Scientist: The target is the anti-sigma factor antagonist from an Oscillospiraceae bacterium: MIKNEYRFEAKKRDWLLLVRLFGEIDHHSAAYLREELDKLILKERPKRLVLDLSCIEFMDSAGLGLLLGRLRLMRDIGGVMALTRPNKGILKILRLSGMERFMEIDGEQAKGDR

The starting minibinder is: SLQKIAKKYFDKFVDYFDKGDKEGIKKTLQEYAKLKGIKNPEKLTKKQLAEVLGKIIKDANPKFAGEGFSAEQKEFYMKVLD

A model of the two together, with the target as the first chain:
Amino acid sequence: MIKNEYRFEAKKRDWLLLVRLFGEIDHHSAAYLREELDKLILKERPKRLVLDLSCIEFMDSAGLGLLLGRLRLMRDIGGVMALTRPNKGILKILRLSGMERFMEIDGEQAKGDR
Amino acid sequence: SLQKIAKKYFDKFVDYFDKGDKEGIKKTLQEYAKLKGIKNPEKLTKKQLAEVLGKIIKDANPKFAGEGFSAEQKEFYMKVLD
């Protein structure tokens, strides 16, 4: 039995979809999140997706793949994606992967996003 | 052209990276390297494959052309290929 404590909360306001992620994003939870987030994004088709990372304790390369895949999905539907409130450990991983080149983090615009 | 082709390869990379499919990532990078004239793409090291990814991103998004991957970012993607 696979036990996954991972969950998310979503709130839509106008063209904004805000999703707060909880727990850890590893290989197992990323697969679940990929499917659930894709369903939500395609249903709501927001102009802006914000992933709130304030409740994420840990993330590995599977989590980074999840972020890039959702960024691409958002671009495919003509929207944009941003991340907010990563803790210091998560922010370090985001920077090591070059994620700030692709999306806004904590209000910092992605390089070349203008 | 080149930009459209590179964009297709970047999209393939993202798909495989999203799924955690390391072999798919490797093959995607090798195929692009072959397209760019590398004769023995299967012999490329992980460092060289990370450099190919940087080239794909550069070719697909000319706006990023002056910013290529840093040494640390290349090292990160080398580890992804492990």

Colleague: All the structures and changes in binding here are computed, not measured.

Scientist: Would you expect Gln73→Gly, in the binder's fourth helix, to destabilise the complex?

Colleague: The starting design has no reliable placement on the target, so Gln73's contacts are unknown. But yes, the complex is predicted to be destabilised. The variant cannot be placed either, so contacts offer no explanation, though glycine may weaken the helix.

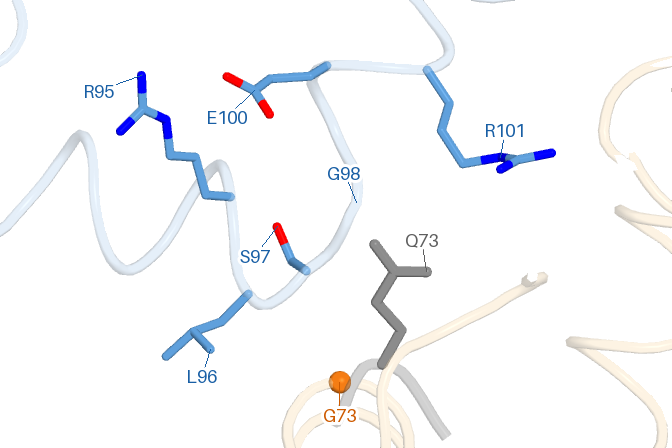
Binder Gln73→Gly near target Arg95, Leu96 and Arg101, with the old side chain gray, the new residue orange and target residues blue. Dashes in these pictures mark polar contacts in a single prediction; only those that persist from model to model count as bonds in the text.

Scientist: Briefly: Asp11→Glu + Gln73→Ile, in helices 1 and 4, and binding?

Colleague: Neither original residue has known contacts, and the pair impairs predicted binding. The pose stays uncertain, and neither mutation can be blamed individually.

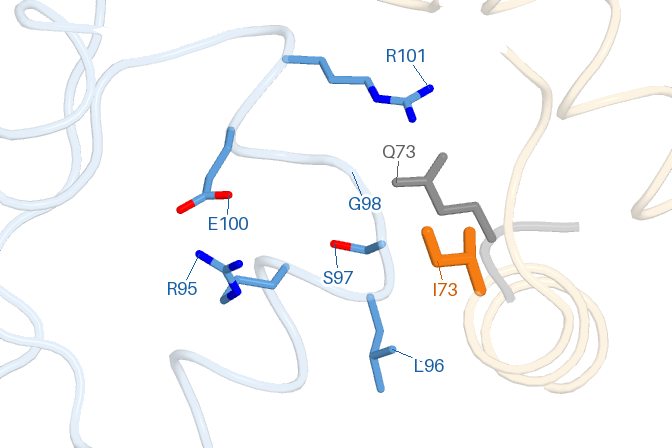
Binder Gln73→Ile near target Arg95, Leu96 and Arg101.

Scientist: Is complex formation favoured or disfavoured by Asp18→Ser + Tyr77→Trp, again in helices 1 and 4 with no known contacts?

Colleague: Favoured, in the prediction, and this variant becomes the baseline. A pose now emerges: Ser18 grazes target Arg34, while Trp77 rests against target Ser97 and hydrogen-bonds to its backbone. The indole may provide an anchor, but either mutation could account for the gain.

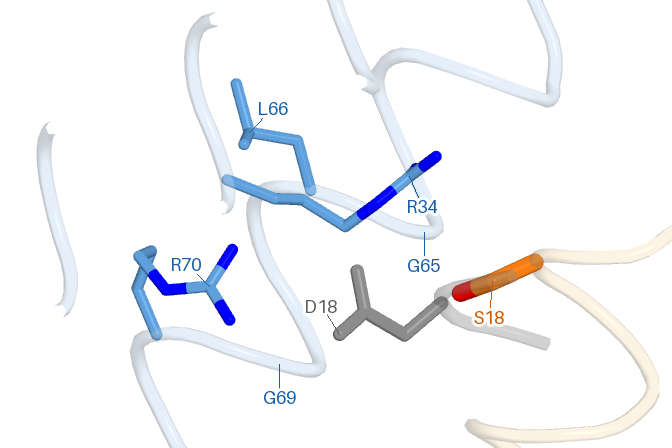
Binder Asp18→Ser near target Arg34, Gly65 and Leu66.

Scientist: Binder Gly66, in a loop, just brushes target Arg101. Would you expect Gly66→Trp to destabilise the complex?

Colleague: Yes, the modelled complex is less stable. Trp66 lies against Arg101, but binder Phe64 loses its own contact with that arginine. The new ring may be displacing a more useful interaction.

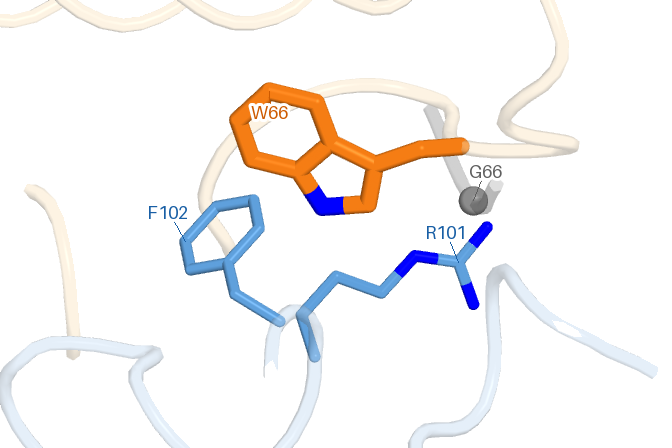
Binder Gly66→Trp near target Arg101 and Phe102.

Scientist: Phe17, in binder helix 1, sits against target Leu64 and Gly65. Briefly: Phe17→Thr and binding?

Colleague: It is predicted to impair it, and the binder no longer has a dependable pose. Threonine is probably too small and polar to cover this patch of target helix.

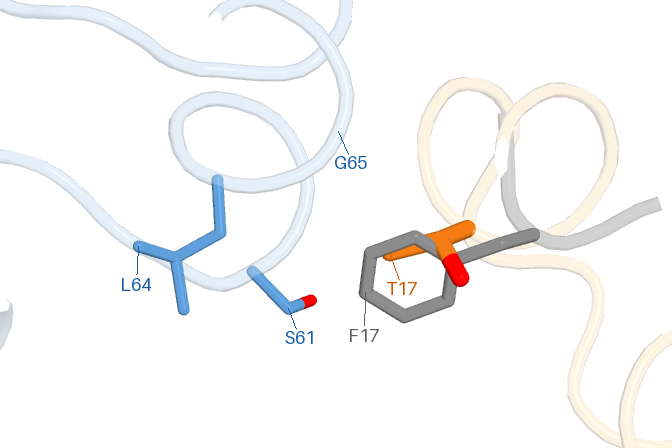
Binder Phe17→Thr near target Ser61, Leu64 and Gly65.

Scientist: Binder Asp11 lies against target Arg72, with a backbone hydrogen bond to it. Is complex formation favoured or disfavoured by Asp11→Arg?

Colleague: Disfavoured, as computed. Arg11 forms a salt bridge with target Asp76 and still touches Arg72, but that puts positive charges close together. Their repulsion plausibly outweighs the new bridge.

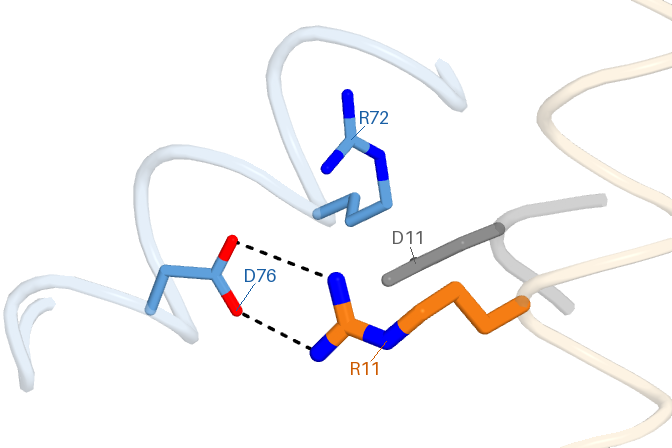
Binder Asp11→Arg near target Arg72 and Asp76.

Scientist: In binder helix 4, Phe76 nestles among target Leu64, Ile93, Leu96 and Ser97. Would you expect Phe76→Trp to destabilise the complex?

Colleague: No, predicted stability stays about the same, so the baseline keeps Phe76. Tryptophan meets the same largely hydrophobic residues, while binder Asp15 loses its salt bridge to target Arg72. Any benefit from the larger ring may be offset by that loss.

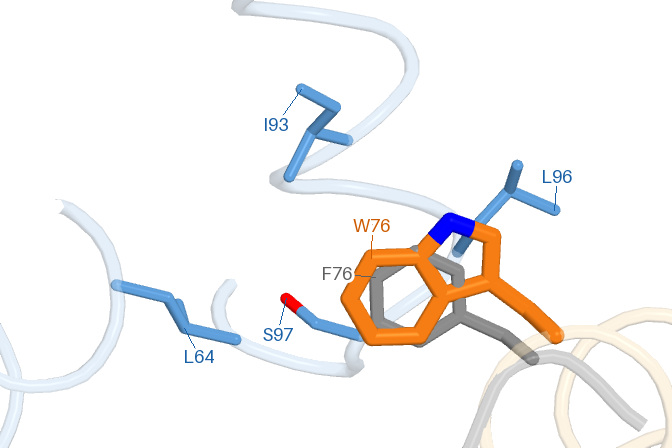
Binder Phe76→Trp near target Leu64, Ile93, Leu96 and Ser97.

Scientist: Back to the loop glycine that skims target Arg101. Briefly: Gly66→Glu and binding?

Colleague: Essentially no predicted effect, and glycine stays. Glu66 makes no lasting contact with the target. Putting an acid in the neighbourhood of an arginine does not guarantee a salt bridge.

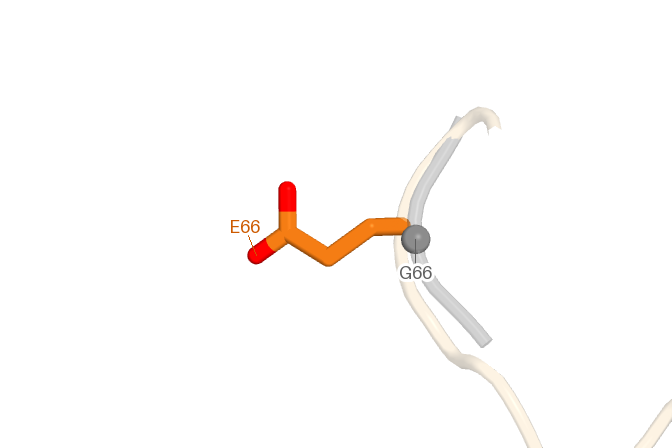
Binder Gly66→Glu, with the old binder laid onto the new pose and no target residue close enough to draw.

Scientist: Phe13, in binder helix 1, only lightly touches target Leu68. Is complex formation favoured or disfavoured by Phe13→Tyr?

Colleague: Strongly disfavoured in the prediction, with no trustworthy pose. That light contact does not explain so large a loss. The added hydroxyl might be poorly accommodated in nonpolar surroundings, perhaps within the binder itself.

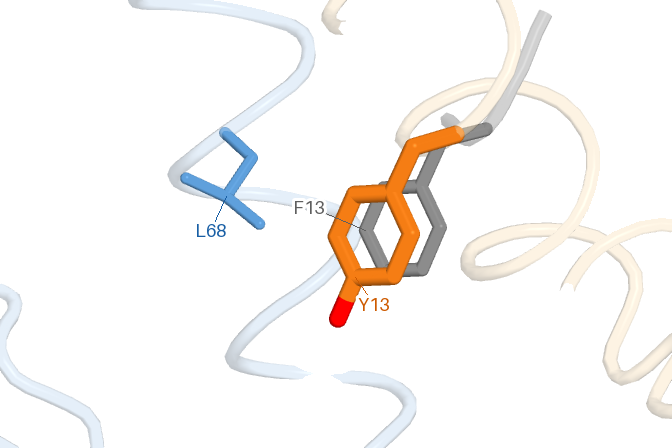
Binder Phe13→Tyr near target Leu68.

Scientist: Would you expect Phe17→Leu to destabilise the complex, given the ring's contacts with target Leu64 and Gly65?

Colleague: No, the complex is predicted to be stabilised, and Leu17 joins the baseline. It keeps both contacts and adds target Ser61, while binder Ser18 settles against Gly65. Glycine leaves the target backbone exposed, and a more compact hydrophobic side chain probably lets the helices approach more closely.

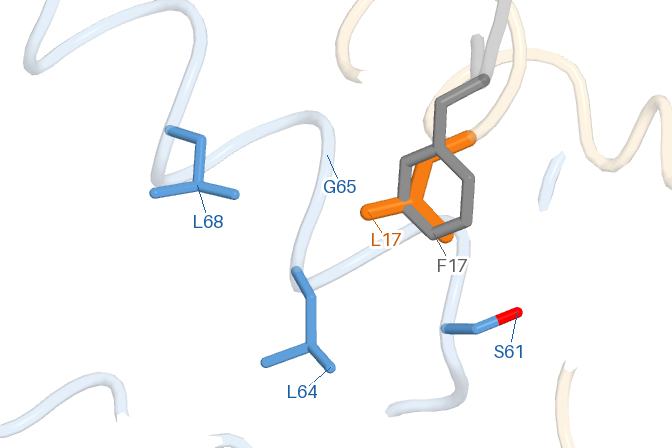
Binder Phe17→Leu near target Ser61, Leu64, Gly65 and Leu68.

Scientist: Binder Ser18 now touches target Gly65, and binder Gly66 has no steady partner. Briefly: Ser18→His + Gly66→Tyr and binding?

Colleague: They greatly impair predicted binding. His18 contacts target Ala30, Arg34, Gly65 and Leu66 and hydrogen-bonds to the Ala30 backbone, while Tyr66 leans on target Arg101. These added contacts do not explain the loss. Histidine might crowd the helices, or the loop might need glycine's flexibility.

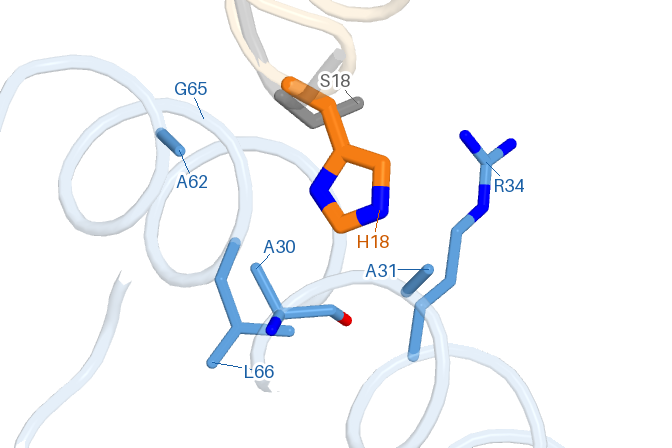
Binder Ser18→His near target Ala30, Arg34, Gly65 and Leu66.

Scientist: Binder Leu17 covers target Ser61, Leu64 and Gly65. Is complex formation favoured or disfavoured by Leu17→Pro?

Colleague: Heavily disfavoured, as modelled, and the binder's placement becomes uncertain. Proline lacks the backbone amide hydrogen that a helix uses, so it likely distorts helix 1 just where it meets the target.

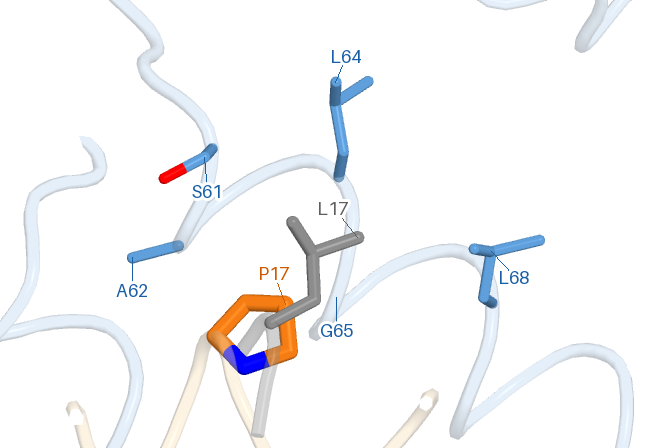
Binder Leu17→Pro near target Ser61, Leu64 and Gly65.

Scientist: Would you expect Ser18→Leu + Gln73→Glu to destabilise the complex? Ser18 meets target Gly65, while Gln73 touches target Leu96 and hydrogen-bonds to the backbone of target Arg95.

Colleague: Yes, a large destabilisation is predicted. Leu18 reaches target Ala30, Arg34, Gly65 and Leu66, and Glu73 switches to target Gly98 and a salt bridge with Arg101. Binder Phe10 picks up target Arg72, but binder Val14 loses target Leu68. This suggests a shifted interface, possibly from bulk at position 18, although the two mutations' effects cannot be separated.

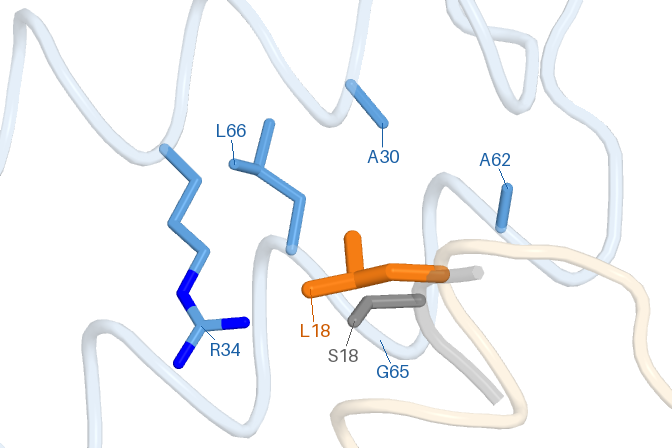
Binder Ser18→Leu near target Ala30, Arg34, Gly65 and Leu66.

Scientist: Take the leucine on target Ser61, Leu64 and Gly65 again. Briefly: Leu17→Gln and binding?

Colleague: It severely impairs computed binding. Gln17 merely skims target Ser61, Gly65 and Leu68. Binder Asp11 loses a salt bridge with target Arg72, and binder Ser18 and Trp77 come away from target Gly65 and Leu64, respectively. Binder Phe10 gains target Phe102 and binder Val14 gains Arg72, without compensating. A polar amide seems a poor substitute for leucine's hydrophobic packing.

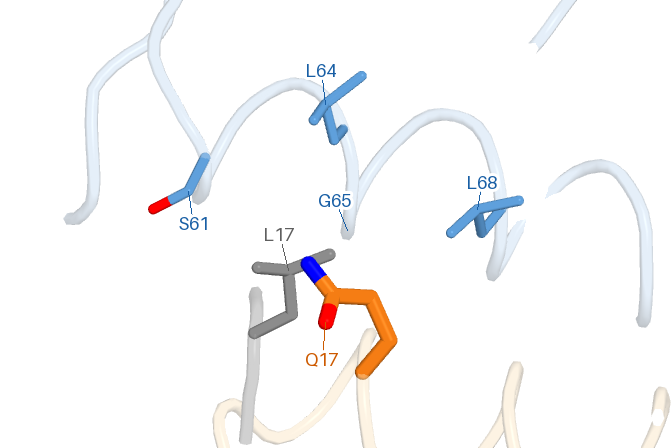
Binder Leu17→Gln near target Ser61, Leu64, Gly65 and Leu68.

Scientist: Is complex formation favoured or disfavoured by Phe76→Leu, where the ring contacts target Leu64, Ile93, Leu96 and Ser97?

Colleague: Strongly disfavoured, by prediction, and no clear pose remains. Leucine is hydrophobic too, but probably too small to span this patch between two target helices.

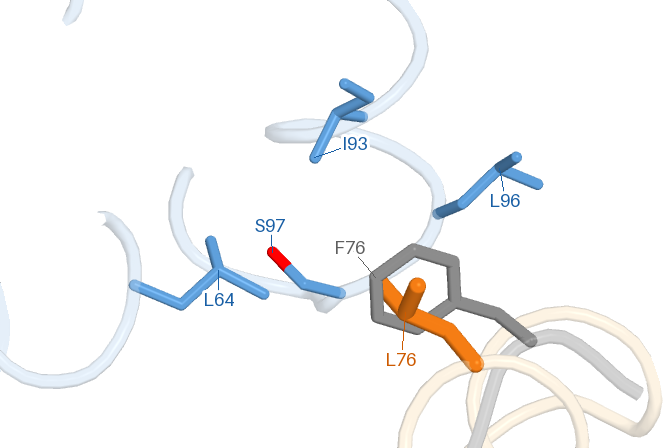
Binder Phe76→Leu near target Leu64, Ile93, Leu96 and Ser97.

Scientist: Binder Val14, in helix 1, rests on target Leu68, and binder Glu72, in helix 4, on target Leu96. Would you expect Val14→Ile + Glu72→Leu to destabilise the complex?

Colleague: No, modelled stability is about the same, and neither mutation is kept. Ile14 retains the Leu68 contact, while Leu72 hardly reaches Leu96. The added hydrophobicity appears to bring no extra packing, though opposing effects could be cancelling.

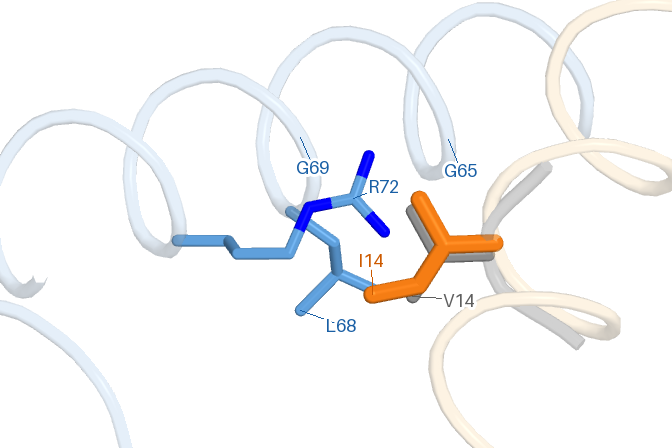
Binder Val14→Ile near target Gly65, Leu68 and Arg72.

Scientist: Binder Phe76 still sits among target Leu64, Ile93, Leu96 and Ser97. Briefly: Phe76→Trp on the present baseline, and binding?

Colleague: It greatly improves predicted binding, and this becomes the baseline. Trp76 keeps those contacts and adds target Ser61, while binder Phe10, Ile57 and Trp77 all gain contact with target Met99. The only sequence difference from the earlier, neutral Trp76 variant is Leu17 in place of Phe17. Both positions contact target Leu64, so the smaller leucine may leave room for the indole to seat well.

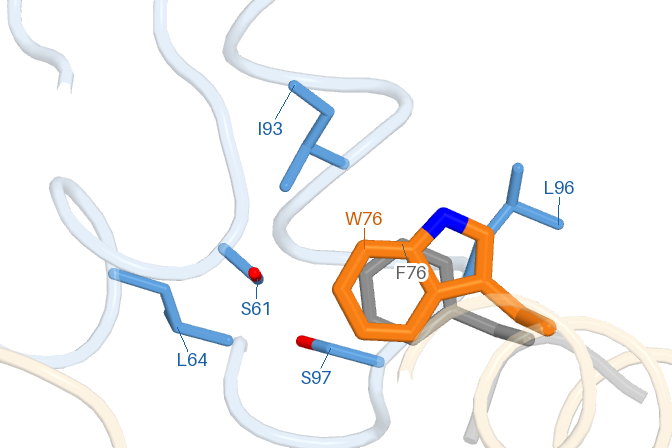
Binder Phe76→Trp near target Ser61, Leu64, Ile93, Leu96 and Ser97.

Scientist: Ile57, in binder helix 3, lies against target Met99 and Phe102. Is complex formation favoured or disfavoured by Ile57→Met?

Colleague: Sharply disfavoured in the prediction. Met57 holds only Phe102. Binder Phe10 and Trp77 also lose Met99, with Phe10 moving to target Leu68 and Phe102. Isoleucine's branched shape probably supports the cluster around Met99 in a way that flexible methionine does not.

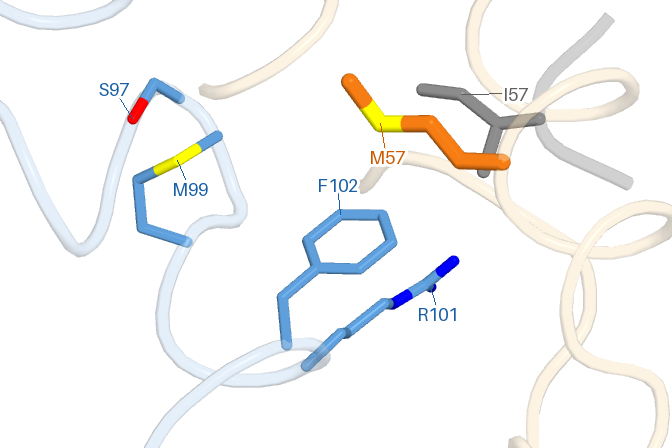
Binder Ile57→Met near target Met99 and Phe102.

Scientist: Which design comes out best overall?

Colleague: The one carrying Phe17→Leu + Asp18→Ser + Phe76→Trp + Tyr77→Trp. It is predicted to bind far better than the start, with a confidently modelled interface: SLQKIAKKYFDKFVDYLSKGDKEGIKKTLQEYAKLKGIKNPEKLTKKQLAEVLGKIIKDANPKFAGEGFSAEQKEWWMKVLD

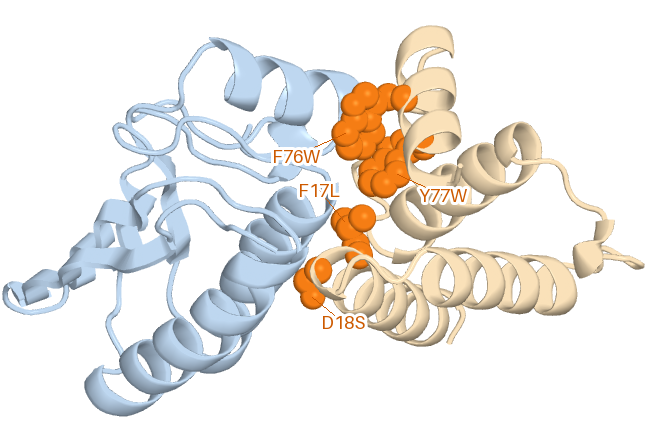
The whole final complex, with the target pale blue, the binder pale orange and side chains that differ from the start as orange spheres.

Scientist: So what does this target want from a binder?

Colleague: The predictions favour closely fitted hydrophobic packing. Binder Leu17 covers target Ser61, Leu64 and Gly65. Position 76 needs a large aromatic against target Leu64, Ile93 and Leu96, preferably tryptophan once Leu17 is present. Binder Phe10, Ile57 and Trp77 gather around target Met99, with Trp77 also hydrogen-bonding to the target's Ser97 backbone. Binder Val14 covers target Leu68, and binder Phe64 meets target Arg101 and Phe102.

Polar contacts complete the modelled interface. Binder Asp11 and Asp15 pair with target Arg72, and binder Glu67 with target Arg101. The binder's small Ser18 hydrogen-bonds to target Arg34, and its Gln73 to the backbone of target Arg95.

The predictions argue against polar residues or proline at binder position 17, a smaller side chain at 76, positive charge at 11, tyrosine at 13, methionine at 57 and tryptophan at 66. Bulk at 18 also looks unfavourable, though it appears only alongside other mutations. Overall, they favour side chains that fit together over those that simply touch more of the target.